# A nanobody against a DUF4258 domain protein

The surface this nanobody covers centres on a short helix, the loop that follows it and the start of the next helix. It mixes hydrophobic side chains with polar groups and accessible backbone. The target is a DUF4258 domain-containing protein from unclassified Ignavibacteria, and the sequence may be just one domain of it.

Target sequence: MKPIRLSLHAQSYLIKRGFSFAEVESAIRNCEWHLTDQGRYDCRKNFTFEKMWNGVHYSTKQVRPIFVKEENEIVVITVYTYFF

Starting nanobody, a 126-residue VHH: QVQLQESGGGLVMTGGSLRLSCAVSGRTSSTYVIAWFRQAPGKEREFVSGMIWSSGITYSADSVKDRFTISRDKTKNTVYLQMNSLKPEDTAVYYCAAINMYTSSGAADPSGADYWGQGTQVTVSS

The predicted pose of the binder on its target:
């Protein structure tokens, strides 16, 4: 099982985008991978949220990492979060 | 366990500069963000600036990003907040916090901080 690392770009969003590293790992380890353009993968995992984000209440947060497989690790390039 | 101690607060004139220090002791972790928050009288604690300890990546609130710079000295285990062009609205108690980004979703929310310092008062007079 390859270790998962956040790229510097993905790390830059840790402070403000409302995802945790544990949520990114959970999505990658437990959800189906889909190949996107340019040899990158994504996956999506929904989490119960039930709280305020930017002044609006949402029930669910979806975490969607975009990542590549490297020889010895998985590198997360960016992470999108969606609220609904 | 992490302990945080702020210093460097004081009284300064509008337009002046001040540098706050946050001494970090105990276990350091690659997953921690060290962040500055502030609380003005009658207001809630708000995020100012933060740094991922291991990488040095920083993020600052829009209201201060042109005037405040966060930095660190790893040999002294200390995080600094350089505050320039201070305004009366910057008057607050400034707190240093440690946030574990493995478990916490977004470091700008004070409810996610694992450890807090005692605070240091900054007063900006006109």

Numbering runs sequentially along each chain, without an antibody scheme. Every structure and outcome here comes from computational prediction, and none is measured.

At the outset, the binder's Val33, Phe47, Tyr59 and Ala107 gather around the target's Ile15. CDR2 also covers target Leu8, Gln11 and Ser12, while CDR3 makes backbone hydrogen bonds with target Ile15, Phe21 and Ala22. All mutations are in the binder, and each variant is built on the running best and compared with it.

## Variant 1

Ser55 to Tyr, Tyr59 to Leu and Thr103 to His, placed in the starting design, shift predicted binding unfavorably. Ser55 in CDR2 normally hydrogen-bonds to target Gln11, Tyr59 lies against target Ile15 and Lys16, and Thr103 in CDR3 grazes target Ser20. The variant cannot be placed reliably, so we cannot say which change is responsible.

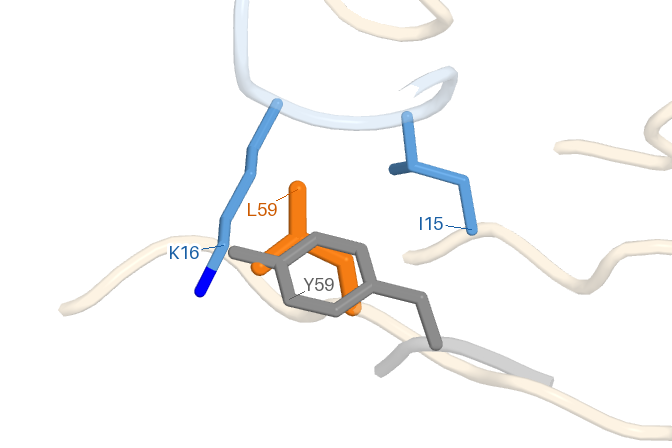
Tyr59 to Leu beside target Ile15 and Lys16, with the old side chain gray, the new one orange and target residues blue. Each close-up shows one of several predicted models, with close polar atoms joined by dashes; the discussion ignores those that don't recur across predictions.

## Variant 2

For predicted binding, Ser55 to Phe with Tyr59 to Met is detrimental. Again the binding mode is uncertain. Both variants so far put a ring at 55 and remove one from 59, and either move could be the trouble.

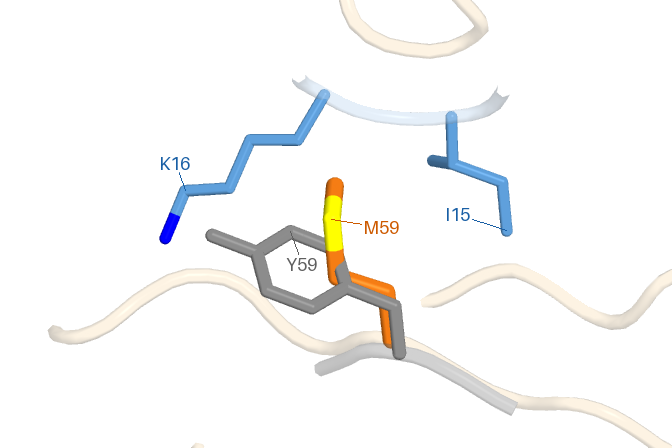
Tyr59 to Met beside target Ile15 and Lys16.

## Variant 3

The mutant with Gly50 to Asp and Ser55 to Arg looks like a large step backward in the model. No dependable pose emerges. Gly50 in CDR2 just brushes target Ile15, so a carboxylate there might be buried without a partner, though Arg55 could also be at fault.

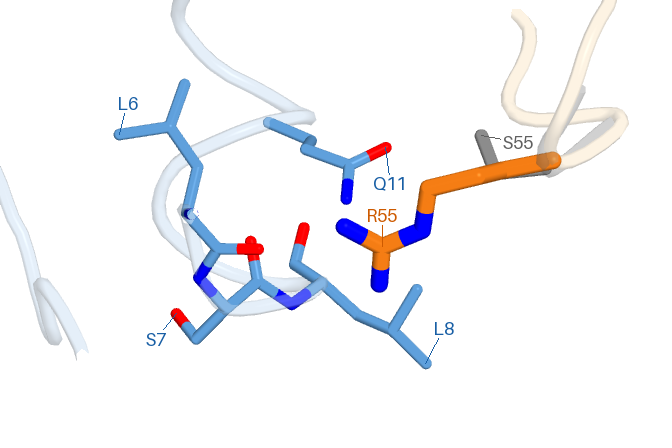
Ser55 to Arg, laid onto the earlier design's pose, near target Leu6, Leu8 and Gln11.

## Variant 4

With Tyr102 to Arg, predicted binding persists essentially unchanged. This CDR3 residue keeps its contact with target Phe21 and its backbone bond to target Ala22. It gives up packing against Ala22, and its hydrogen bond to target Glu25 becomes a salt bridge. Exposed ion pairs often barely repay their desolvation, which may explain the tie. Tyr102 stays.

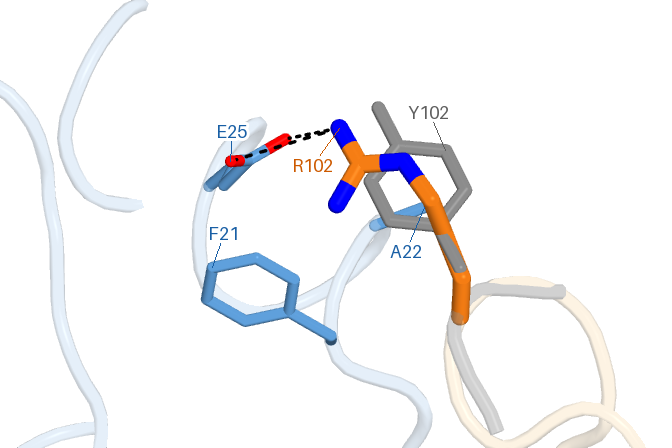
Tyr102 to Arg beside target Phe21, Ala22 and Glu25.

## Variant 5

The computed affinity of the variant with Ile52 to Ser, Ser55 to Tyr and Tyr102 to Arg comes out behind. Its pose is unresolved. Arg102 is tolerated alone, so suspicion falls on CDR2, where Ile52 normally rests against target Gln11 and Ser55 hydrogen-bonds to it.

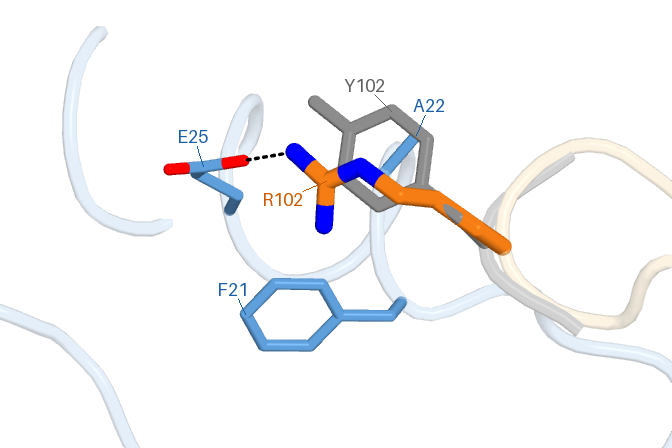
Tyr102 to Arg near target Phe21, Ala22 and Glu25.

## Variant 6

Ser55 to Leu leaves predicted binding about where it was. Leucine trades the hydrogen bond for packing against target Leu8 and Gln11. Meanwhile binder Ile52, Ile57 and Tyr102 lose contact with target Gln11, Leu8 and Ala22, respectively. The hydrogen bond seems replaceable, but with no net gain, Ser55 stays.

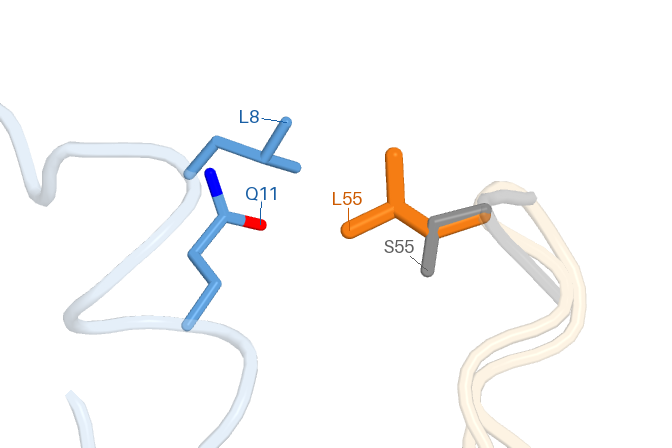
Ser55 to Leu beside target Leu8 and Gln11, with the old binder laid onto the new pose.

## Variant 7

In the prediction, Ser55 to Tyr with Ala107 to Leu is detrimental. The complex is too uncertain to read. Ala107 in CDR3 normally sits against target Ile15 and bonds to its backbone, so leucine may crowd it. However, Tyr55 also appears in other losing variants and is never tested alone.

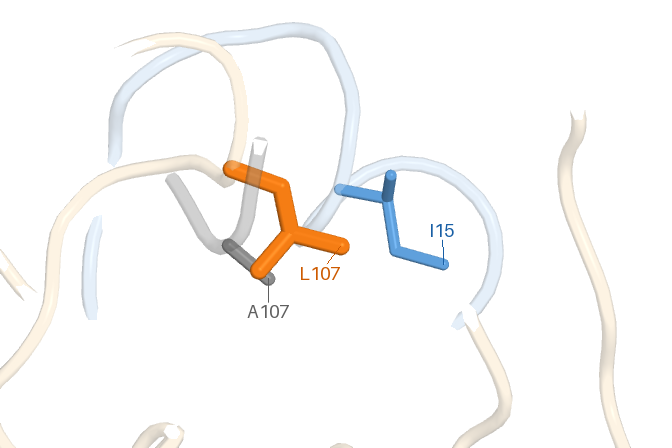
Ala107 to Leu beside target Ile15.

## Variant 8

Honestly, the Ala108 to Gln mutant looks like a large improvement in the model. Alanine at this CDR3 position offers only a backbone bond to target Ile15. Glutamine's side chain hydrogen-bonds to the backbone of target Ile15 and Lys16 and lies against target Ile15 and Trp53. Its length and terminal amide seem well matched to the backbone exposed just past the helix.

The binder's backbone at Ser104 and Ser105 also gains bonds to target Ser20 and Lys61, respectively. A few contacts go, including binder Ser105's bond to target Glu23. This becomes the running best.

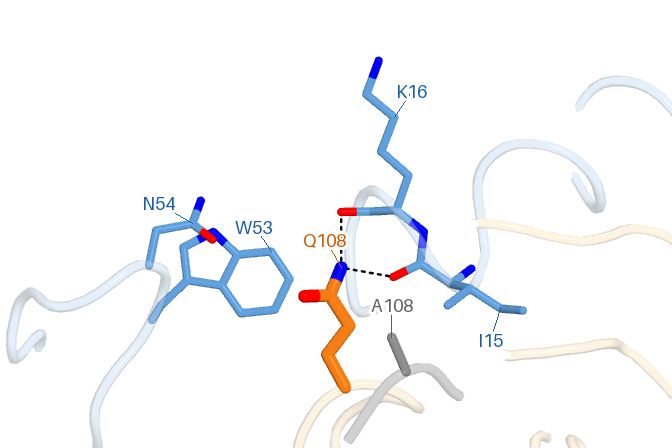
Ala108 to Gln among target Ile15, Lys16 and Trp53.

## Variant 9

With Ile57 to Gly and Ser105 to Val, binding is expected to deteriorate. Glycine removes CDR2 packing against target Gln11 and Ser12. Valine has no hydroxyl for Ser105's bond to target Lys51, and the backbone bond to target Lys61 goes too. The rest of CDR3 loses bonds to target Lys16, Ser20 and Ala22, although binder Thr103 picks up Ser20. Either mutation could account for the decline.

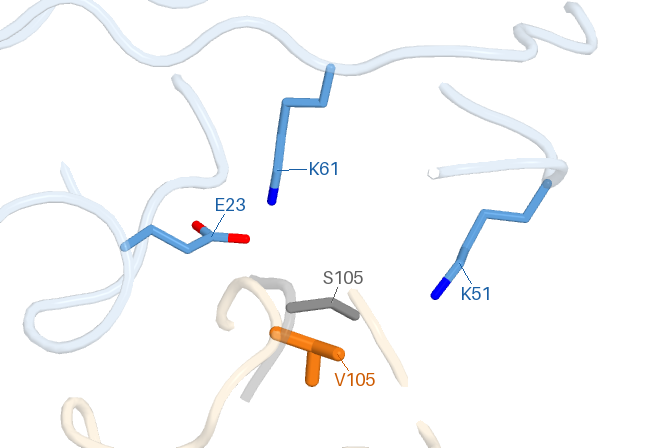
Ser105 to Val near target Glu23, Lys51 and Lys61.

## Variant 10

The predicted affinity of the Ile52 to Leu variant, set against the running best, comes out behind. Isoleucine here touches both Gln11 and Ile15 of the target, whereas leucine keeps only Gln11. Binder Gln108 also loses its packing against Ile15 and its bond to target Lys16. In this setting, moving the side chain's branch point seems to loosen the fit around Ile15.

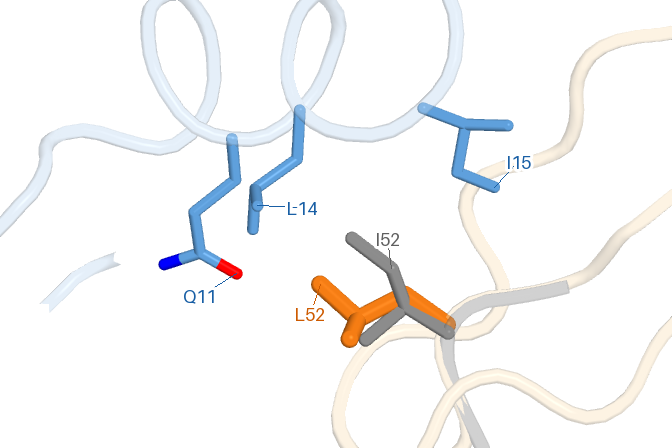
Ile52 to Leu beside target Gln11, Leu14 and Ile15.

## Variant 11

Gln108 to Ser shifts predicted binding sharply for the worse. Serine only skims target Ile15, losing the backbone hydrogen bonds and the contact with target Trp53. Binder Asp109 also loses a salt bridge to target Lys51, and some earlier contacts return without compensating. With both alanine and serine far behind glutamine, reach appears to matter here, and polarity alone is not enough.

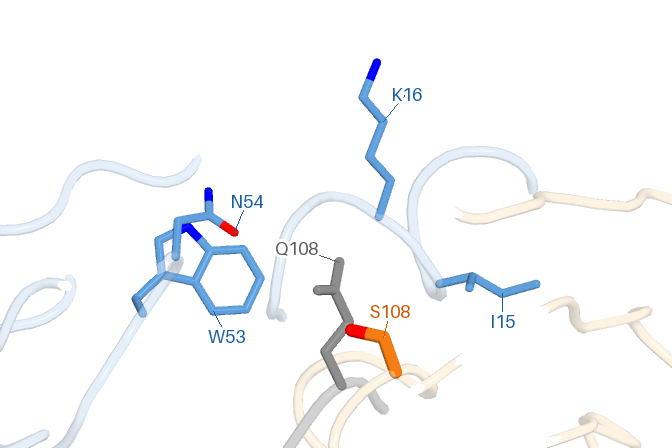
Gln108 to Ser among target Ile15, Lys16 and Trp53.

## Variant 12

For computed binding, Ile52 to Val is strongly detrimental. Valine retains target Ile15 but loses Gln11, and binder Ser105 loses its backbone bond to target Lys61. Together with the leucine result, this suggests that position 52 needs to span both Gln11 and Ile15, though the contacts hardly explain so large a drop.

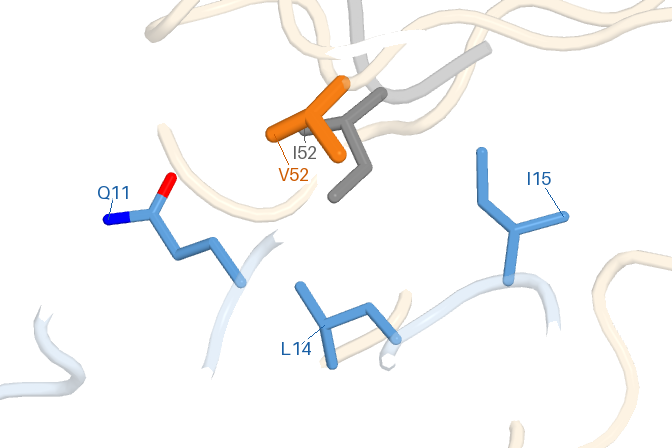
Ile52 to Val beside target Gln11, Leu14 and Ile15.

## Variant 13

The mutant with Ile52 to Leu, Met101 to Trp and Tyr102 to Leu looks like an improvement in the prediction. Met101 in CDR3 rests against target Leu14. The broad indole of tryptophan covers target Leu6, Gln11, Leu14 and Phe21, a largely hydrophobic patch, while keeping the backbone bond to Phe21. Leu102 preserves tyrosine's contact with Phe21 and the backbone bond to target Ala22.

Leu52, unfavorable alone, now reaches target Gln11, Leu14 and Ile15, although binder Ile57 lets go of Gln11. This variant cannot apportion the credit, and all three mutations enter the running best.

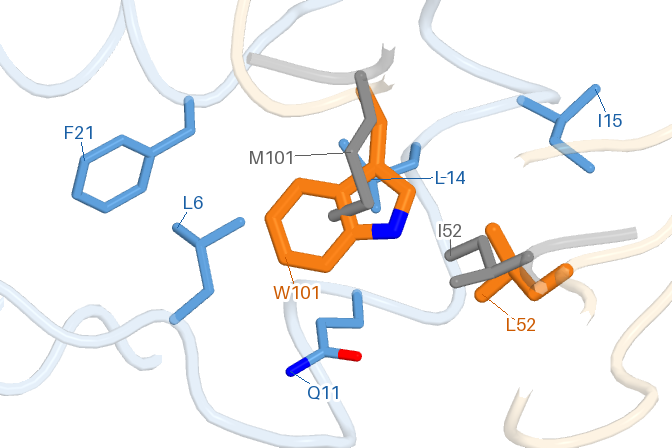
Met101 to Trp and Ile52 to Leu against target Leu6, Gln11, Leu14, Ile15 and Phe21.

## Variant 14

With Leu52 to Arg, Ser104 to Arg and Gly106 to Leu, predicted binding deteriorates badly. The model finds no trustworthy arrangement. Arg52 would put a charge against target Leu14 and Ile15. The other mutations add bulk to CDR3, where Ser104's backbone bonds to target Ser20 and Gly106 skirts target Gly18 and Phe19. Any of them could disrupt the fit.

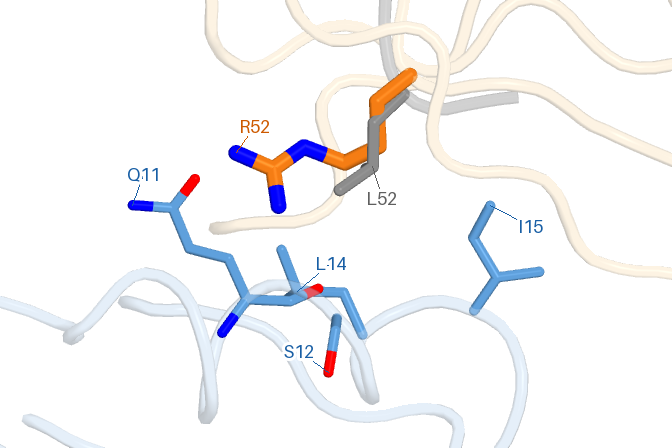
Leu52 to Arg, laid onto the earlier design's pose, near target Gln11, Leu14 and Ile15.

## Variant 15

The computed affinity of the variant with Leu52 to Tyr and Asp109 to Gly comes out far behind. There is no reliable pose to inspect. Tyrosine may be too large for leucine's place against the target helix, and glycine removes CDR3's salt bridge to target Lys51. The two effects cannot be separated.

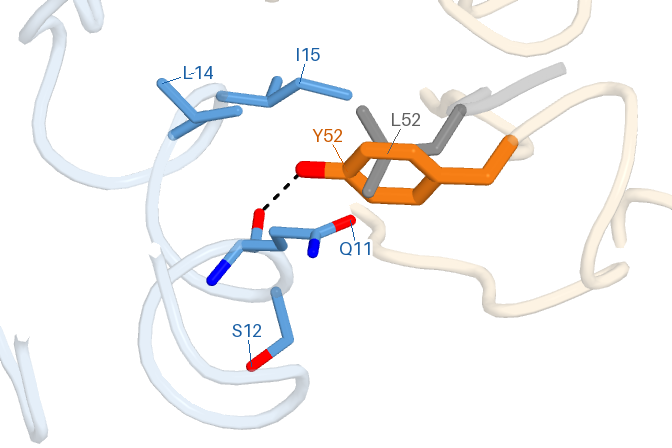
Leu52 to Tyr near target Gln11, Leu14 and Ile15.

## Variant 16

Trp101 to Met, placed in the running best, shifts predicted binding very unfavorably. Methionine touches target Leu14, Ser20 and Phe21 but misses Leu6 and Gln11. Binder Leu52 also comes away from target Leu14 and Ile15, and the backbone bond to target Ala22 moves from binder position 102 to 101. This reversion isolates tryptophan's contribution, and suggests that it both covers the hydrophobic patch and helps seat Leu52.

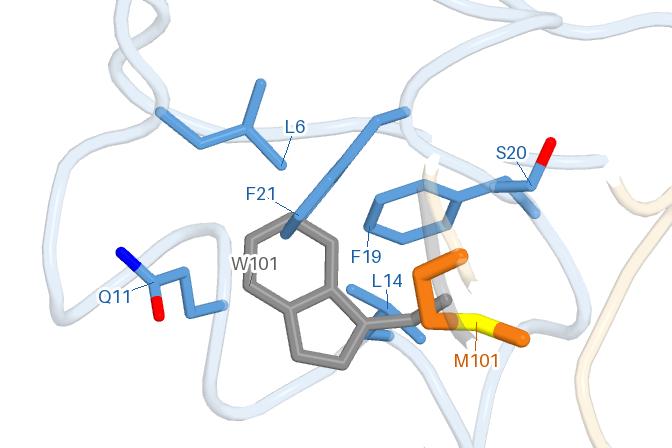
Trp101 to Met among target Leu6, Gln11, Leu14 and Phe21.

## Variant 17

For predicted binding, Gly106 to Pro with Gly112 to Ser is beneficial. Where glycine makes only glancing contact, proline nestles against target Gly18, Phe49 and Trp53. Its ring suits aromatic neighbours and may also stiffen CDR3. Binder Ser105 gains a bond to the backbone of target Gly18 and packing against target Phe19 and Ser20, while some CDR3 bonds to target Lys16, Ser20 and Lys61 go.

Position 112, also in CDR3, has no lasting target contact before or after. Proline is thus the likelier cause, but it is not tested alone. Both mutations are carried forward.

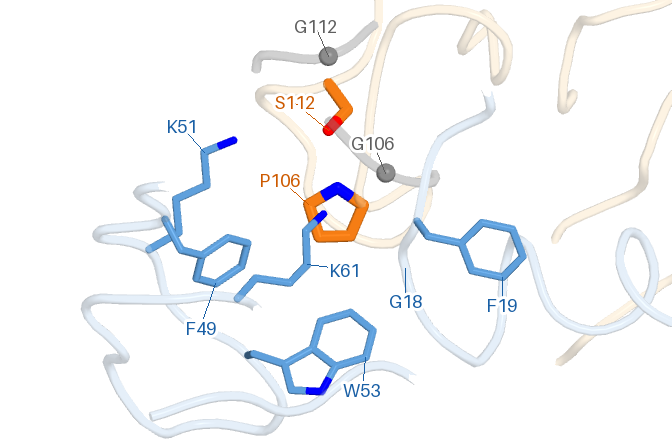
Gly106 to Pro and Gly112 to Ser, with target Gly18, Phe49 and Trp53.

## Variant 18

Honestly, the Ser111 to Thr mutant looks like a wash in the model. Both side chains merely brush target Lys51 from the edge of CDR3, so the extra methyl probably has little to engage. Ser111 stays.

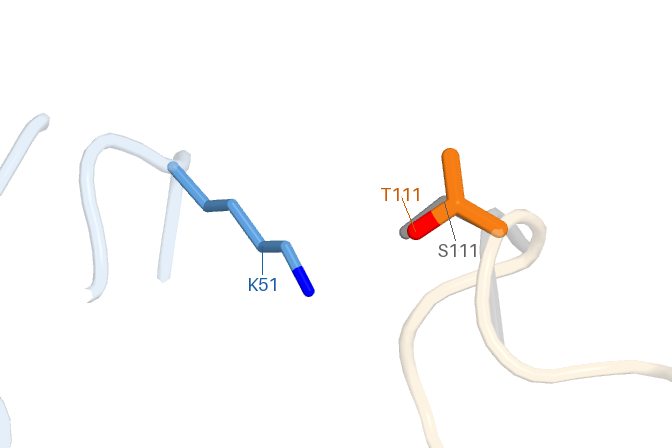
Ser111 to Thr beside target Lys51.

## Variant 19

With Ile57 to Asp, Pro106 to Arg and Asp109 to Arg, binding is expected to deteriorate markedly. Asp57 still meets target Ser12, but Arg106 keeps only target Phe49 among proline's partners. Arg109 presses against target Lys51, bringing positive charges together. Binder Gln108 loses target Trp53, and binder Ser105 loses target Gly18 and Ser20. Repulsion and poorer packing plausibly both contribute.

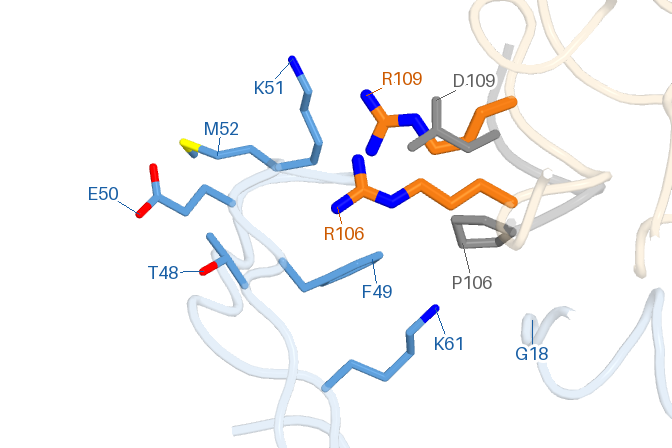
Pro106 to Arg and Asp109 to Arg near target Gly18, Phe49 and Lys51.

## What this target wants from a binder

The best design overall is variant 17, with a confidently modelled interface and far better predicted binding than the start. It carries Ile52 to Leu, Met101 to Trp, Tyr102 to Leu, Gly106 to Pro, Ala108 to Gln and Gly112 to Ser.

Final sequence: QVQLQESGGGLVMTGGSLRLSCAVSGRTSSTYVIAWFRQAPGKEREFVSGMLWSSGITYSADSVKDRFTISRDKTKNTVYLQMNSLKPEDTAVYYCAAINWLTSSPAQDPSSADYWGQGTQVTVSS

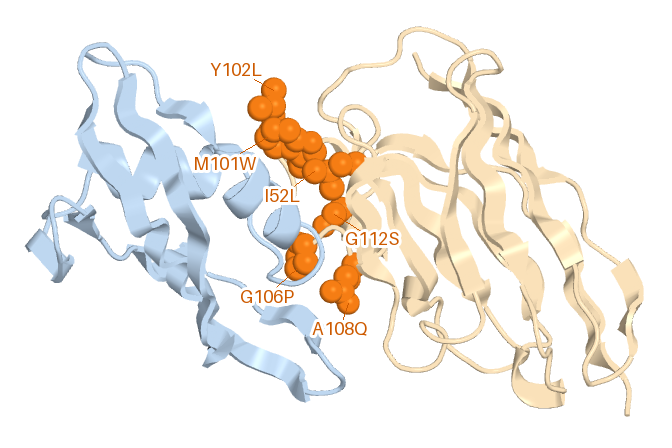
The final complex, with the target pale blue, the binder pale orange and side chains that differ from the start as orange spheres.

The predictions favor enclosing target Ile15 in nonpolar surface, supplied by binder Val33, Phe47, Leu52, Tyr59 and Ala107. The clearest preferences are for a large aromatic at binder 101, covering target Leu6, Leu14 and Phe21, and a long amide at 108, reaching the backbone of target Ile15 and lying against Trp53. Position 52 wants an aliphatic side chain spanning target Gln11 and Ile15: isoleucine alongside Met101, while leucine fits alongside Trp101.

On less direct evidence, the models favor proline at 106 against target Phe49 and Trp53, and serine at 105 among the target's polar groups. Backbone bonds from 101 and 102 to target Phe21 and Ala22 run through the favored designs, while the side chains at 102 and 111 tolerate some change.

The predictions argue against smaller residues at 52, 101 or 108. Rings or arginine at 55, charge at 50 or 52, and a positive residue facing target Lys51 also look best avoided, though these appear only in combination with other mutations.